A helix that mixes charged and nonpolar side chains lies beside strands that offer valines and open backbone groups. A binder at this site has to cover the greasy surface while giving partners to the polar groups it takes out of water. The target is a Gp84-like domain-containing protein from Caudoviricetes, and the binder is an antibody Fv.

Target sequence: MFTMTVTQIGTGKTGVVSASARQVVLDHLEASTKRNGFEVTWREPGVEGDVLRDGQIVATWEVTLS

Starting design: VH: QVQLVQSGAEVKKPGSSVKVSCKASGGSLSYSAISWVRQAPGQGLEWMGWIIPVFGSTNYAQKFQGRVIITADESSNTAYMELNSLKSEDTAVYYCAKEDGDDDEDPLGDSYYYLDIWGQGTMVTVSS VL: DIVLTQTPLSLPVSLGDQASISCRSSQSIDESKGYNVLHWYLQKPGQSPKLLIYKISDRASGVPDRFSGSGSGTDFTLKISRVEAEDLGVYFCSQITEGFVTTFGAGTKLELK

Folding the sequences together gives this model.
Amino acid sequence: MFTMTVTQIGTGKTGVVSASARQVVLDHLEASTKRNGFEVTWREPGVEGDVLRDGQIVATWEVTLS
Amino acid sequence: QVQLVQSGAEVKKPGSSVKVSCKASGGSLSYSAISWVRQAPGQGLEWMGWIIPVFGSTNYAQKFQGRVIITADESSNTAYMELNSLKSEDTAVYYCAKEDGDDDEDPLGDSYYYLDIWGQGTMVTVSS
Amino acid sequence: DIVLTQTPLSLPVSLGDQASISCRSSQSIDESKGYNVLHWYLQKPGQSPKLLIYKISDRASGVPDRFSGSGSGTDFTLKISRVEAEDLGVYFCSQITEGFVTTFGAGTKLELK
Repeated sequence: MFTMTVTQIGTGKTGVVSASARQVVLDHLEASTKRNGFEVTWREPGVEGDVLRDGQIVATWEVTLS
Repeated sequence: QVQLVQSGAEVKKPGSSVKVSCKASGGSLSYSAISWVRQAPGQGLEWMGWIIPVFGSTNYAQKFQGRVIITADESSNTAYMELNSLKSEDTAVYYCAKEDGDDDEDPLGDSYYYLDIWGQGTMVTVSS
Repeated sequence: DIVLTQTPLSLPVSLGDQASISCRSSQSIDESKGYNVLHWYLQKPGQSPKLLIYKISDRASGVPDRFSGSGSGTDFTLKISRVEAEDLGVYFCSQITEGFVTTFGAGTKLELK
């Protein structure tokens, strides 16, 4: 089970989605951020990175295996 | 304001295939999860699968794995559902539906995938 | 496999009655998780389903406040404080699990006595 966790900077609020395939949670993040006016960067491909809005980091994302 | 318009009713013989189209207007399908849901006469709703068109990512309900193919054509803003090896039990109305969960504050958007926008449905009748 | 059990399957009412529809999930629902949340749909005769309540208790746009959703864990309830003619139809609960897999309850038909 791969779990995508997005943690908002400042508030610490988290959003969580899970799937049996890593690519499914990554595709969800890409689709959702694109629809909602965010950008995604990778510190480690497919594992973790940042979420930006207007050039500012507003959240972090990570994928974990359980 | 997105609208989903589906192809017309079809009558099919057992063993054949059907491909139903779902064209969006008023917005792009590319980054949306598009689900297909069917309803046999007098029965409930049955989720078949979804696609995210820009990636071609799909997920199918276990019951339909191996018989259903969901595709999309970004240039025509249209999603398709093909069901193969038709049986009389496949007689149903087939719907496409999409989530409309925009959220300026949540990068995952509305990650709950509720189906807010529905097509009008396509009746597929399978009879000998 | 997730199973959603709706009760009753048929609910005869008079206009103005209060109505209550139950949905029980075979797995506990944790709304803090993106894949495990309950929604309600209404399908009127001859129409496509329409979203009624999402995320257990949030009303969709245009849904009157006589509709309310509640519940936690495995037990969820949709209530209509005063049934109107436009409320007649079949109500479905729906749950989404990992991989964004959607499951529907069998439906509850709200109909006149």

All structures and effects on binding described here come from a prediction model, not from experiments. Binder residues are marked HC (heavy chain) or LC (light chain), and unmarked residues belong to the target. Numbering runs sequentially along each chain and follows no antibody scheme.

At the start, the first two HC loops lie along the target helix from Val24 to Arg35. CDR-H3 reaches across both helix and strands, and CDR-L3 pairs with the backbone of Ser18.

## Trial 1

The mutations are HC glutamate 99 to phenylalanine in CDR-H3, with LC serine 32 to isoleucine and LC tyrosine 35 to asparagine in CDR-L1. The glutamate forms a salt bridge with Arg35, while the serine grazes Val16 and the tyrosine grazes Ser18.

The variant ranks better than the start and becomes the working design. HC Phe99 lies against Arg35, LC Asn35 makes a backbone-to-backbone hydrogen bond with Val16, and HC Ile52 gains contact with Ala31. LC Ile32 has no lasting partner. The added backbone pairing may help, but this trial cannot divide the credit.

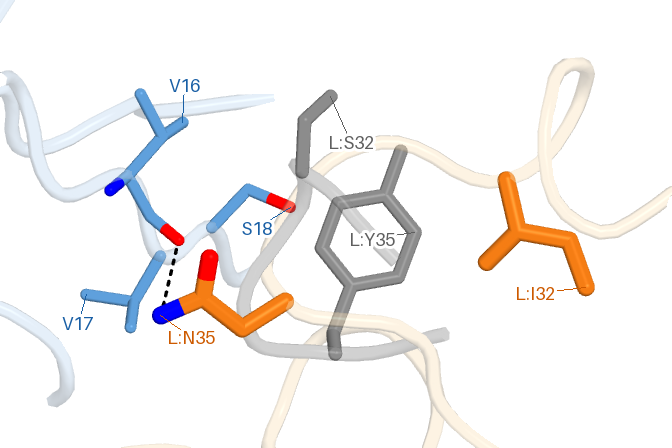
LC tyrosine 35 to asparagine and LC serine 32 to isoleucine, with old side chains gray, new ones orange, and target Val16, Val17 and Ser18 blue. Here and below, any dashes link polar atoms that lie close in one sampled model; a bond that most other predictions lack is treated as absent in the text.

## Trial 2

HC serine 111 to phenylalanine enlarges a CDR-H3 residue that only brushes Val17 and His28.

The mutation is predicted to diminish binding and is set aside. The ring reaches Val6, Gly15, Val16, Val17 and His28. However, HC Pro107 moves toward Gln8 and Ala59, losing Val6, Val51 and its backbone hydrogen bond to Ser32. In this setting, making room for the ring may cost more than its packing returns.

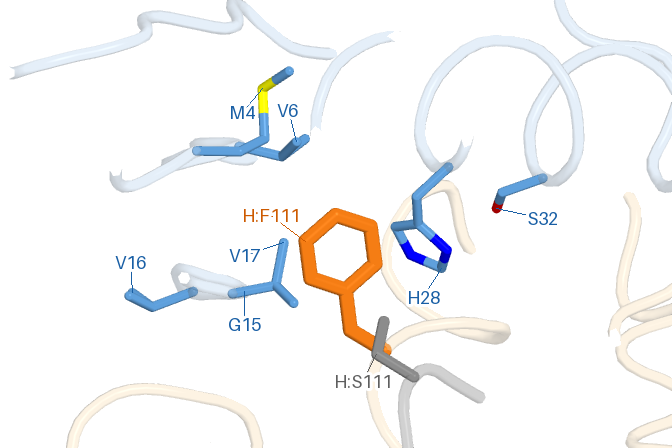
HC serine 111 to phenylalanine, with target Val6, Gly15, Val16, Val17 and His28.

## Trial 3

LC isoleucine 32 to asparagine puts a polar amide at a CDR-L1 position with no persistent target contact.

The variant scores below the working design, so isoleucine stays. The asparagine just reaches Val16, and HC Ile52 loses Ala31. These small differences do not clearly explain the result.

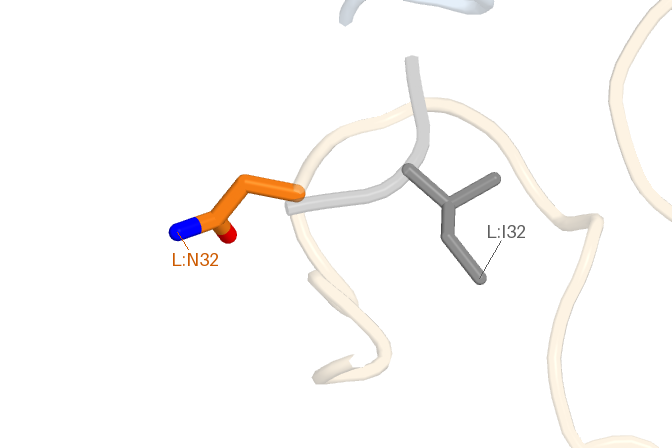
LC isoleucine 32 to asparagine, with the old binder laid onto the new pose and no target residue near enough to draw.

## Trial 4

HC aspartate 106 to tyrosine replaces a CDR-H3 acid that sits at the fringe of Gln8, Asn36 and Phe38.

The mutation is predicted to be beneficial and is carried forward. The tyrosine rests against Gln8 and Thr14 on the strands, although HC Pro107 loses Val6 and HC Leu108 loses Gly15 and Val17. A broad, neutral ring probably suits this uncharged patch better than a carboxylate, which is costly to take out of water.

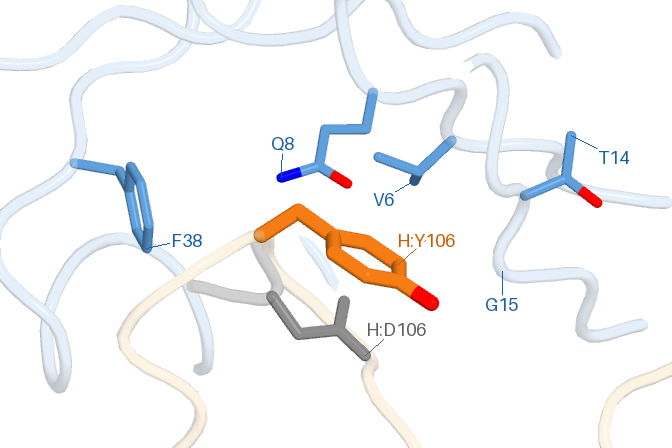
HC aspartate 106 to tyrosine, near target Gln8, Thr14 and Phe38.

## Trial 5

LC asparagine 35 to tyrosine restores the starting residue at a position whose backbone now bonds to that of Val16.

By the model, this variant is less likely to bind, and asparagine is retained. The tyrosine keeps the backbone bond and adds packing against Val16 and Val17, while HC Tyr112 gains Ser32. The bond therefore does not require asparagine, and the contacts leave the preference for it unexplained.

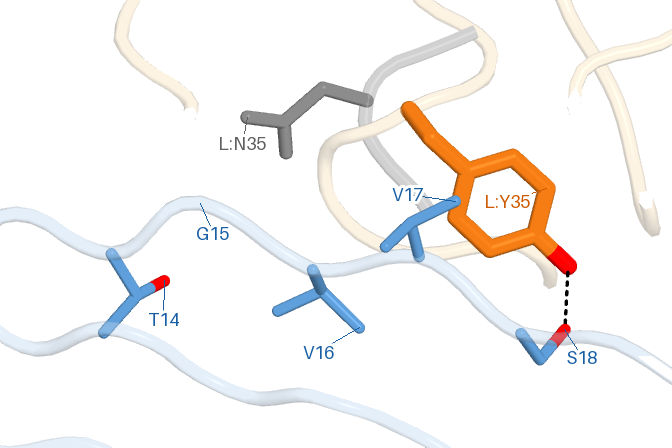
LC asparagine 35 to tyrosine, beside the target strand from Thr14 to Ser18.

## Trial 6

HC aspartate 102 to serine changes a CDR-H3 residue that forms a salt bridge with Arg35.

The variant ranks worse and is dropped. The serine makes only glancing contact with Asn36. HC Trp50 and HC Ile52 both lose His28, though HC Glu105 gains a backbone hydrogen bond to Gln8. The missing charge pair and looser packing on the helix are plausible causes.

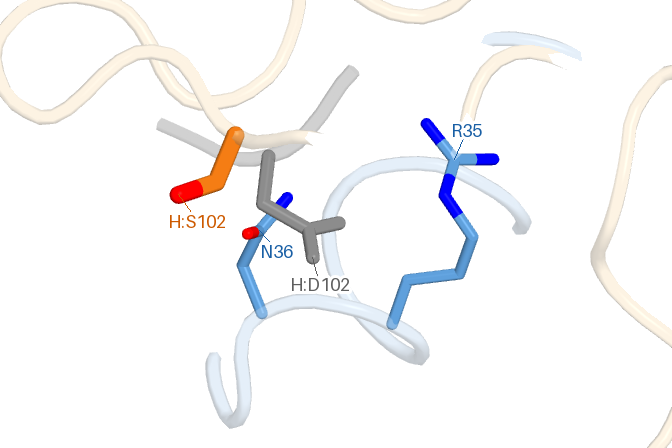
HC aspartate 102 to serine, with target Arg35 and Asn36.

## Trial 7

This trial combines HC aspartate 102 to glutamate, LC asparagine 35 to glycine and LC glycine 99 to glutamate. The aspartate pairs with Arg35, and the LC residues bond backbone to backbone with Val16 and Ser18, respectively.

The combination scores far below the working design. HC Glu102 and LC Gly35 have no stable target contact. LC Glu99 keeps the Ser18 bond, touches Ala19 and hydrogen bonds to Ser20, but neighbouring LC Glu98 loses Ser18. Keeping a negative charge evidently does not guarantee a salt bridge, and glycine may leave CDR-L1 too flexible to pair with the strand. Neither effect is isolated.

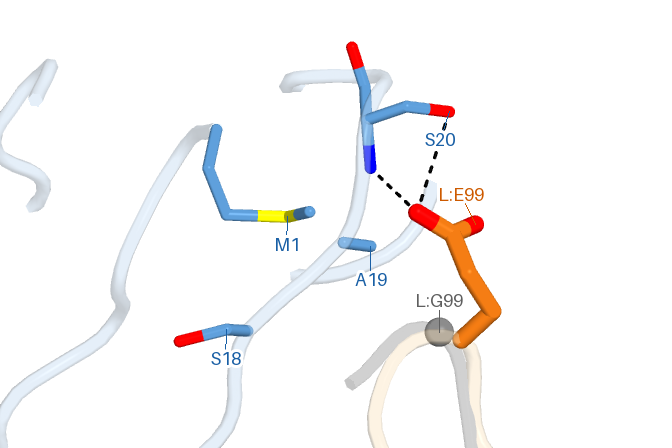
LC glycine 99 to glutamate, with target Met1, Ser18, Ala19 and Ser20.

## Trial 8

CDR-H3 receives HC aspartate 100 to valine, HC tyrosine 106 to proline and HC tyrosine 112 to phenylalanine. HC Asp100 lies against Arg35 in a salt bridge, HC Tyr106 covers Gln8 and Thr14, and HC Tyr112 has no regular partner.

The set is predicted to be strongly deleterious and is discarded. The model gives no reliable placement for the binder, so new contacts cannot be read. Valine cannot form the salt bridge, and proline removes the aromatic ring while constraining the backbone; either could contribute.

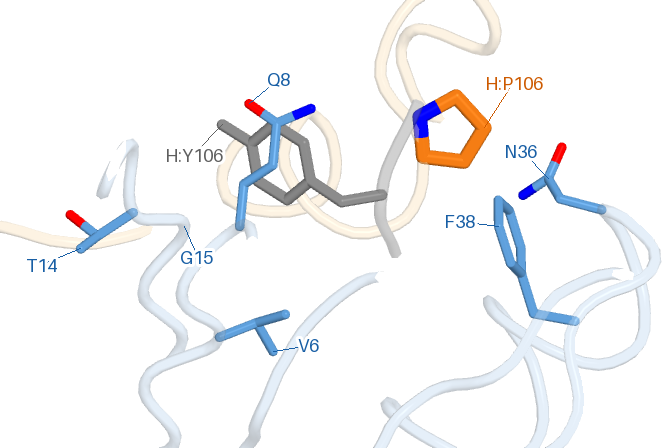
HC tyrosine 106 to proline, near target Gln8, Thr14 and Phe38.

## Trial 9

The mutations are HC isoleucine 52 to leucine, HC phenylalanine 99 to leucine and HC tyrosine 112 to histidine. The isoleucine, in CDR-H2, sits against Asp27, His28 and Ala31. The phenylalanine skims His28, and the tyrosine holds no steady contact.

The variant ranks far worse, leaving the working design unchanged. HC Leu52 keeps Asp27 and His28 but misses Ala31, and neither of the other new residues engages the target. LC Asn35 loses its Val16 bond and LC Phe100 loses Val24. These scattered losses may outweigh the gains, which include bonds from HC Asp103 to Arg35 and Asn36.

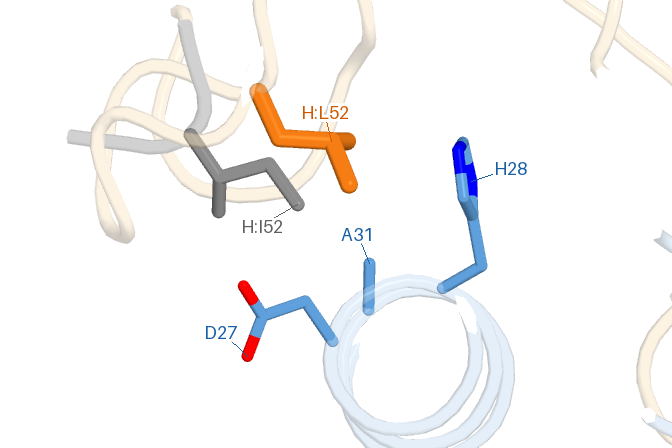
HC isoleucine 52 to leucine, with target Asp27, His28 and Ala31.

## Trial 10

HC tyrosine 31 to asparagine and HC isoleucine 52 to glutamine come with LC glycine 34 to aspartate. The tyrosine, in CDR-H1, covers Ala31 and Lys34 and has a backbone hydrogen bond to Arg35. The isoleucine meets Asp27, His28 and Ala31, while the glycine lightly touches Val16 and Val17.

These mutations are predicted to diminish binding sharply and are not kept. No dependable pose emerges. A likely cost is that polar amides replace the ring and hydrocarbon around Ala31, though placing a charge near the strand valines could also matter.

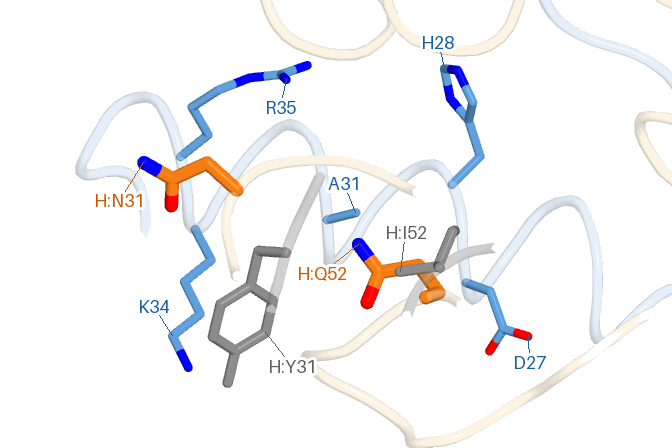
HC tyrosine 31 to asparagine and HC isoleucine 52 to glutamine, with target Asp27, His28, Ala31, Lys34 and Arg35.

## Trial 11

This trial joins HC phenylalanine 99 to glutamate, HC serine 111 to phenylalanine and LC glycine 34 to phenylalanine. Beforehand, HC Phe99 only grazes His28, HC Ser111 has no lasting contact, and LC Gly34 brushes Val16 and Val17.

The variant scores above the working design and replaces it. The pose shifts, and HC Glu99 recovers its salt bridge with Arg35. HC Phe111 settles between strands and helix, against Met4, Val6, Val17, Leu29 and Ser32, while LC Phe34 covers Val17. HC Tyr113 gains a hydrogen bond to Arg35 and LC Phe100 reaches Val25, although HC Pro107 leaves Phe38.

HC Phe111 ranks worse on its own in trial 2, where it meets a partly different surface. The accompanying mutations, or the presence of HC Tyr106, may now let it fit this hydrophobic groove, but no single change can claim the gain.

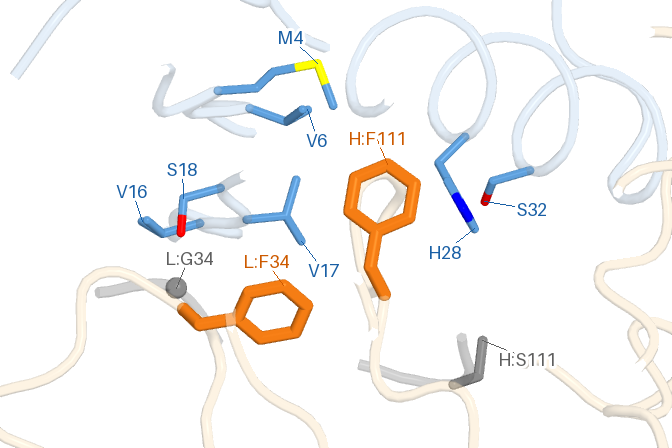
HC serine 111 to phenylalanine and LC glycine 34 to phenylalanine, with the old binder laid onto the new pose near target Met4, Val6, Val17 and Ser32.

## Trial 12

The mutations are HC phenylalanine 55 to lysine, HC tyrosine 113 to proline and LC phenylalanine 100 to leucine. HC Phe55 lies over Asp27 and Glu30, and HC Tyr113 leans on His28 and hydrogen bonds to it and to Arg35. LC Phe100 contacts Val17, Val24, Val25 and His28.

The model finds this variant far less likely to bind and cannot place it with confidence. The working design stands. Removing three well-engaged rings probably strips away too much packing, and proline cannot replace the tyrosine's hydrogen bonds.

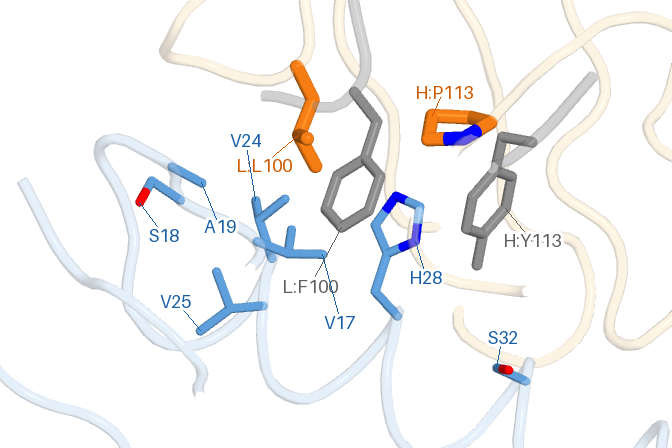
LC phenylalanine 100 to leucine and HC tyrosine 113 to proline, with target Val17, Val24, Val25 and His28.

## Trial 13

HC phenylalanine 55 to histidine changes only the CDR-H2 ring that rests on Asp27 and Glu30.

The variant ranks far worse, has no trustworthy pose and is dropped. Although both target residues are acidic, the phenylalanine probably covers their methylene groups, a role that a smaller, more polar ring may fill poorly.

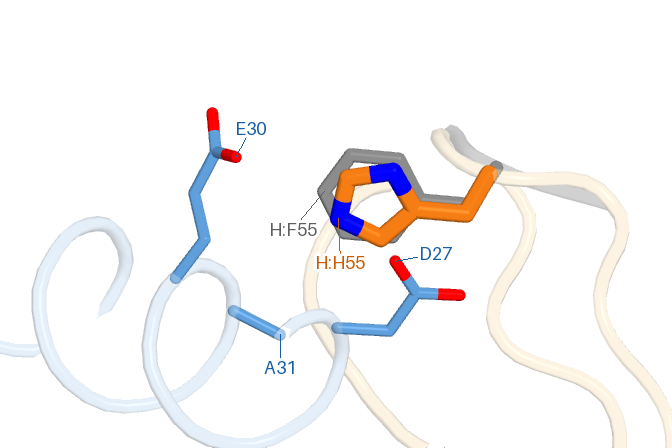
HC phenylalanine 55 to histidine, with the variant laid onto the earlier pose beside target Asp27, Glu30 and Ala31.

## Trial 14

HC phenylalanine 55 to leucine is combined with LC phenylalanine 34 to arginine and LC asparagine 35 to threonine. HC Phe55 contacts Asp27 and Glu30, LC Phe34 covers Val17, and LC Asn35 now sits against Gly15.

The predicted effect is strongly deleterious, and the mutations are set aside. The binder's position is uncertain. Leucine may lack the flat surface needed on the helix, and arginine brings charge to a nonpolar contact, but the three changes cannot be separated.

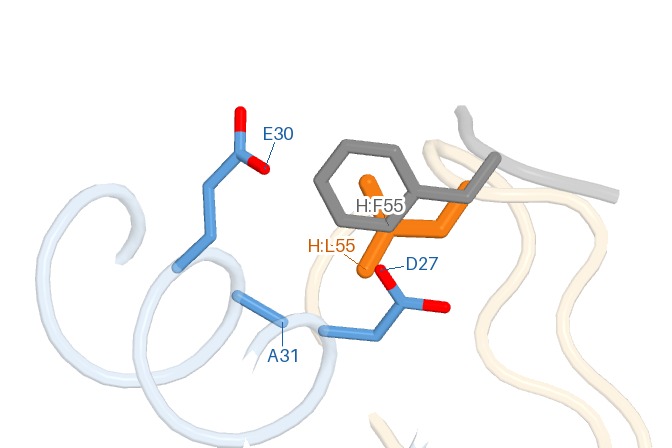
HC phenylalanine 55 to leucine, with target Asp27, Glu30 and Ala31.

## Trial 15

LC glycine 99 to tryptophan adds a large side chain where CDR-L3 pairs with the backbone of Ser18.

This variant scores far below the working design, so glycine stays. The model settles on no clear pose. Since glutamate keeps the backbone bond in trial 7, a side chain does not in itself prevent pairing. Tryptophan may be too bulky or may distort the loop.

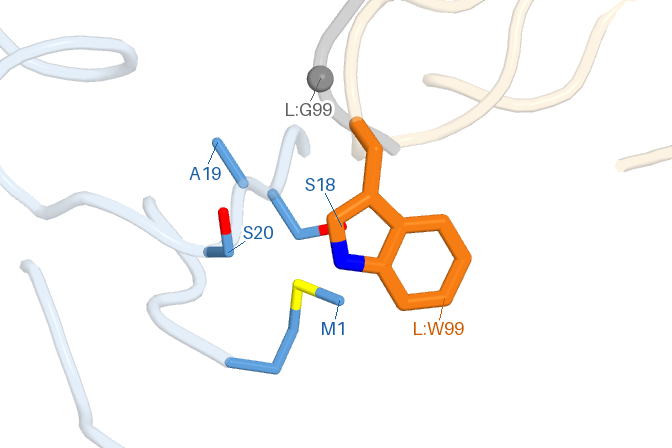
LC glycine 99 to tryptophan, with the variant laid onto the earlier pose near target Met1, Ser18, Ala19 and Ser20.

## Trial 16

The mutations are HC tyrosine 31 to aspartate, HC aspartate 104 to histidine and LC phenylalanine 100 to tryptophan. HC Tyr31 engages Ala31, Lys34 and Arg35, while HC Asp104 has no consistent partner. LC Phe100 sits among Val17, Val24, Val25 and His28.

Binding is predicted to diminish greatly, and the variant is not kept. Without a reliable pose, the cause is uncertain. Aspartate offers little of the tyrosine's packing surface, and tryptophan may overfill the space among the valines.

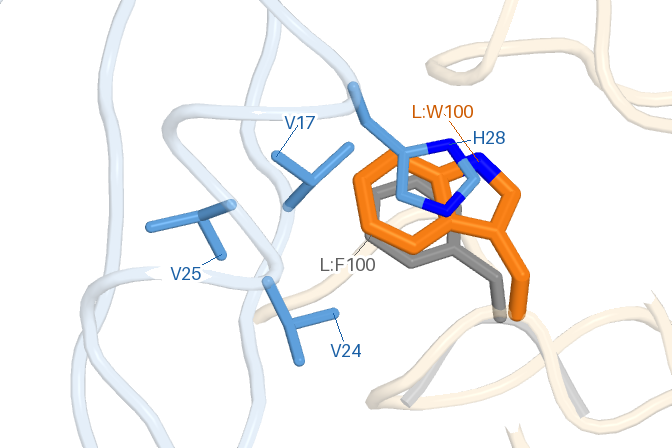
LC phenylalanine 100 to tryptophan, with the variant laid onto the earlier pose among target Val17, Val24, Val25 and His28.

## Trial 17

HC leucine 108 to tryptophan accompanies HC tyrosine 113 to threonine and LC phenylalanine 100 to alanine. The leucine just reaches Val6, the tyrosine bonds to His28 and Arg35, and the phenylalanine spans His28 and the nearby valines.

The variant ranks far worse and is discarded. In a shifted pose, HC Trp108 lies against Val6, Gln8 and Ala59, but HC Thr113 loses hold of the target and LC Ala100 only skims Val17 and Ser18. LC Glu98 leaves Met1 and Ser18, and LC Gly99 loses its backbone bond. The new CDR-H3 packing apparently cannot make up for the contacts lost around His28 and along CDR-L3.

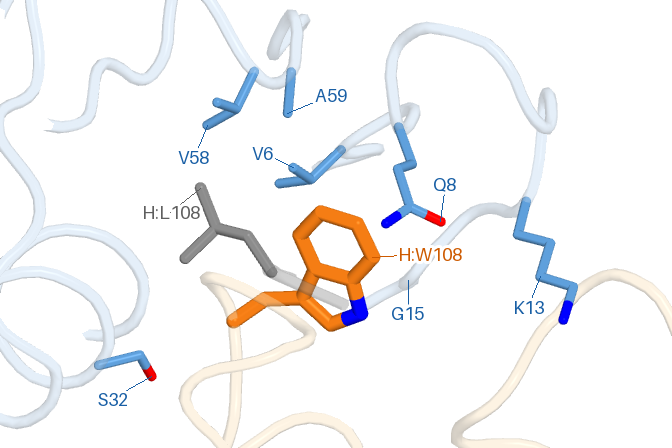
HC leucine 108 to tryptophan, with target Val6, Gln8 and Ala59.

## What the predictions favor

The best design is the one from trial 11, which ranks far better than the start and has a confidently predicted interface. It carries HC Tyr106, HC Phe111, LC Ile32, LC Phe34 and LC Asn35, with HC Glu99 back at its starting identity.

Final design: VH: QVQLVQSGAEVKKPGSSVKVSCKASGGSLSYSAISWVRQAPGQGLEWMGWIIPVFGSTNYAQKFQGRVIITADESSNTAYMELNSLKSEDTAVYYCAKEDGDDDEYPLGDFYYYLDIWGQGTMVTVSS VL: DIVLTQTPLSLPVSLGDQASISCRSSQSIDEIKFNNVLHWYLQKPGQSPKLLIYKISDRASGVPDRFSGSGSGTDFTLKISRVEAEDLGVYFCSQITEGFVTTFGAGTKLELK

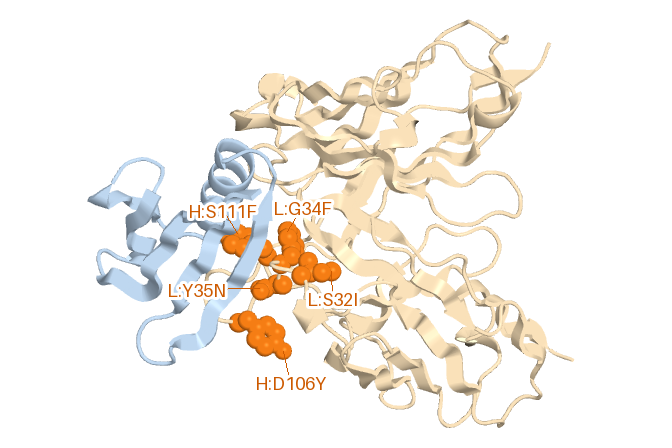
The whole final complex, with the target pale blue, the binder pale orange and the side chains that differ from the start as orange spheres.

Along the helix, the predictions favor aromatic and nonpolar cover from HC Tyr31, HC Trp50, HC Ile52 and HC Phe55, even beside charged target residues. Of these, only HC Phe55 is tested alone. Between helix and strands, they favor the rings of LC Phe100 and, in a suitable context, HC Phe111, with LC Phe34 over Val17.

The favored polar contacts are HC Ser57 with Asp27, HC Glu99 with Arg35, and HC Tyr113 with His28 and Arg35. At the strand, the small LC Gly99 pairs with the Ser18 backbone, while LC Glu98 rests against Met1 and Ser18. Single mutations also support LC Ile32, LC Asn35, HC Asp102 and HC Tyr106, although only LC Asn35 is among the main final contacts.

The predictions disfavor a polar residue at HC 55, bulk at LC 99, loss of acidic partners for Arg35, and combinations that remove the rings around His28. Added contacts often fail to improve the ranking when established packing or backbone bonds are lost with them.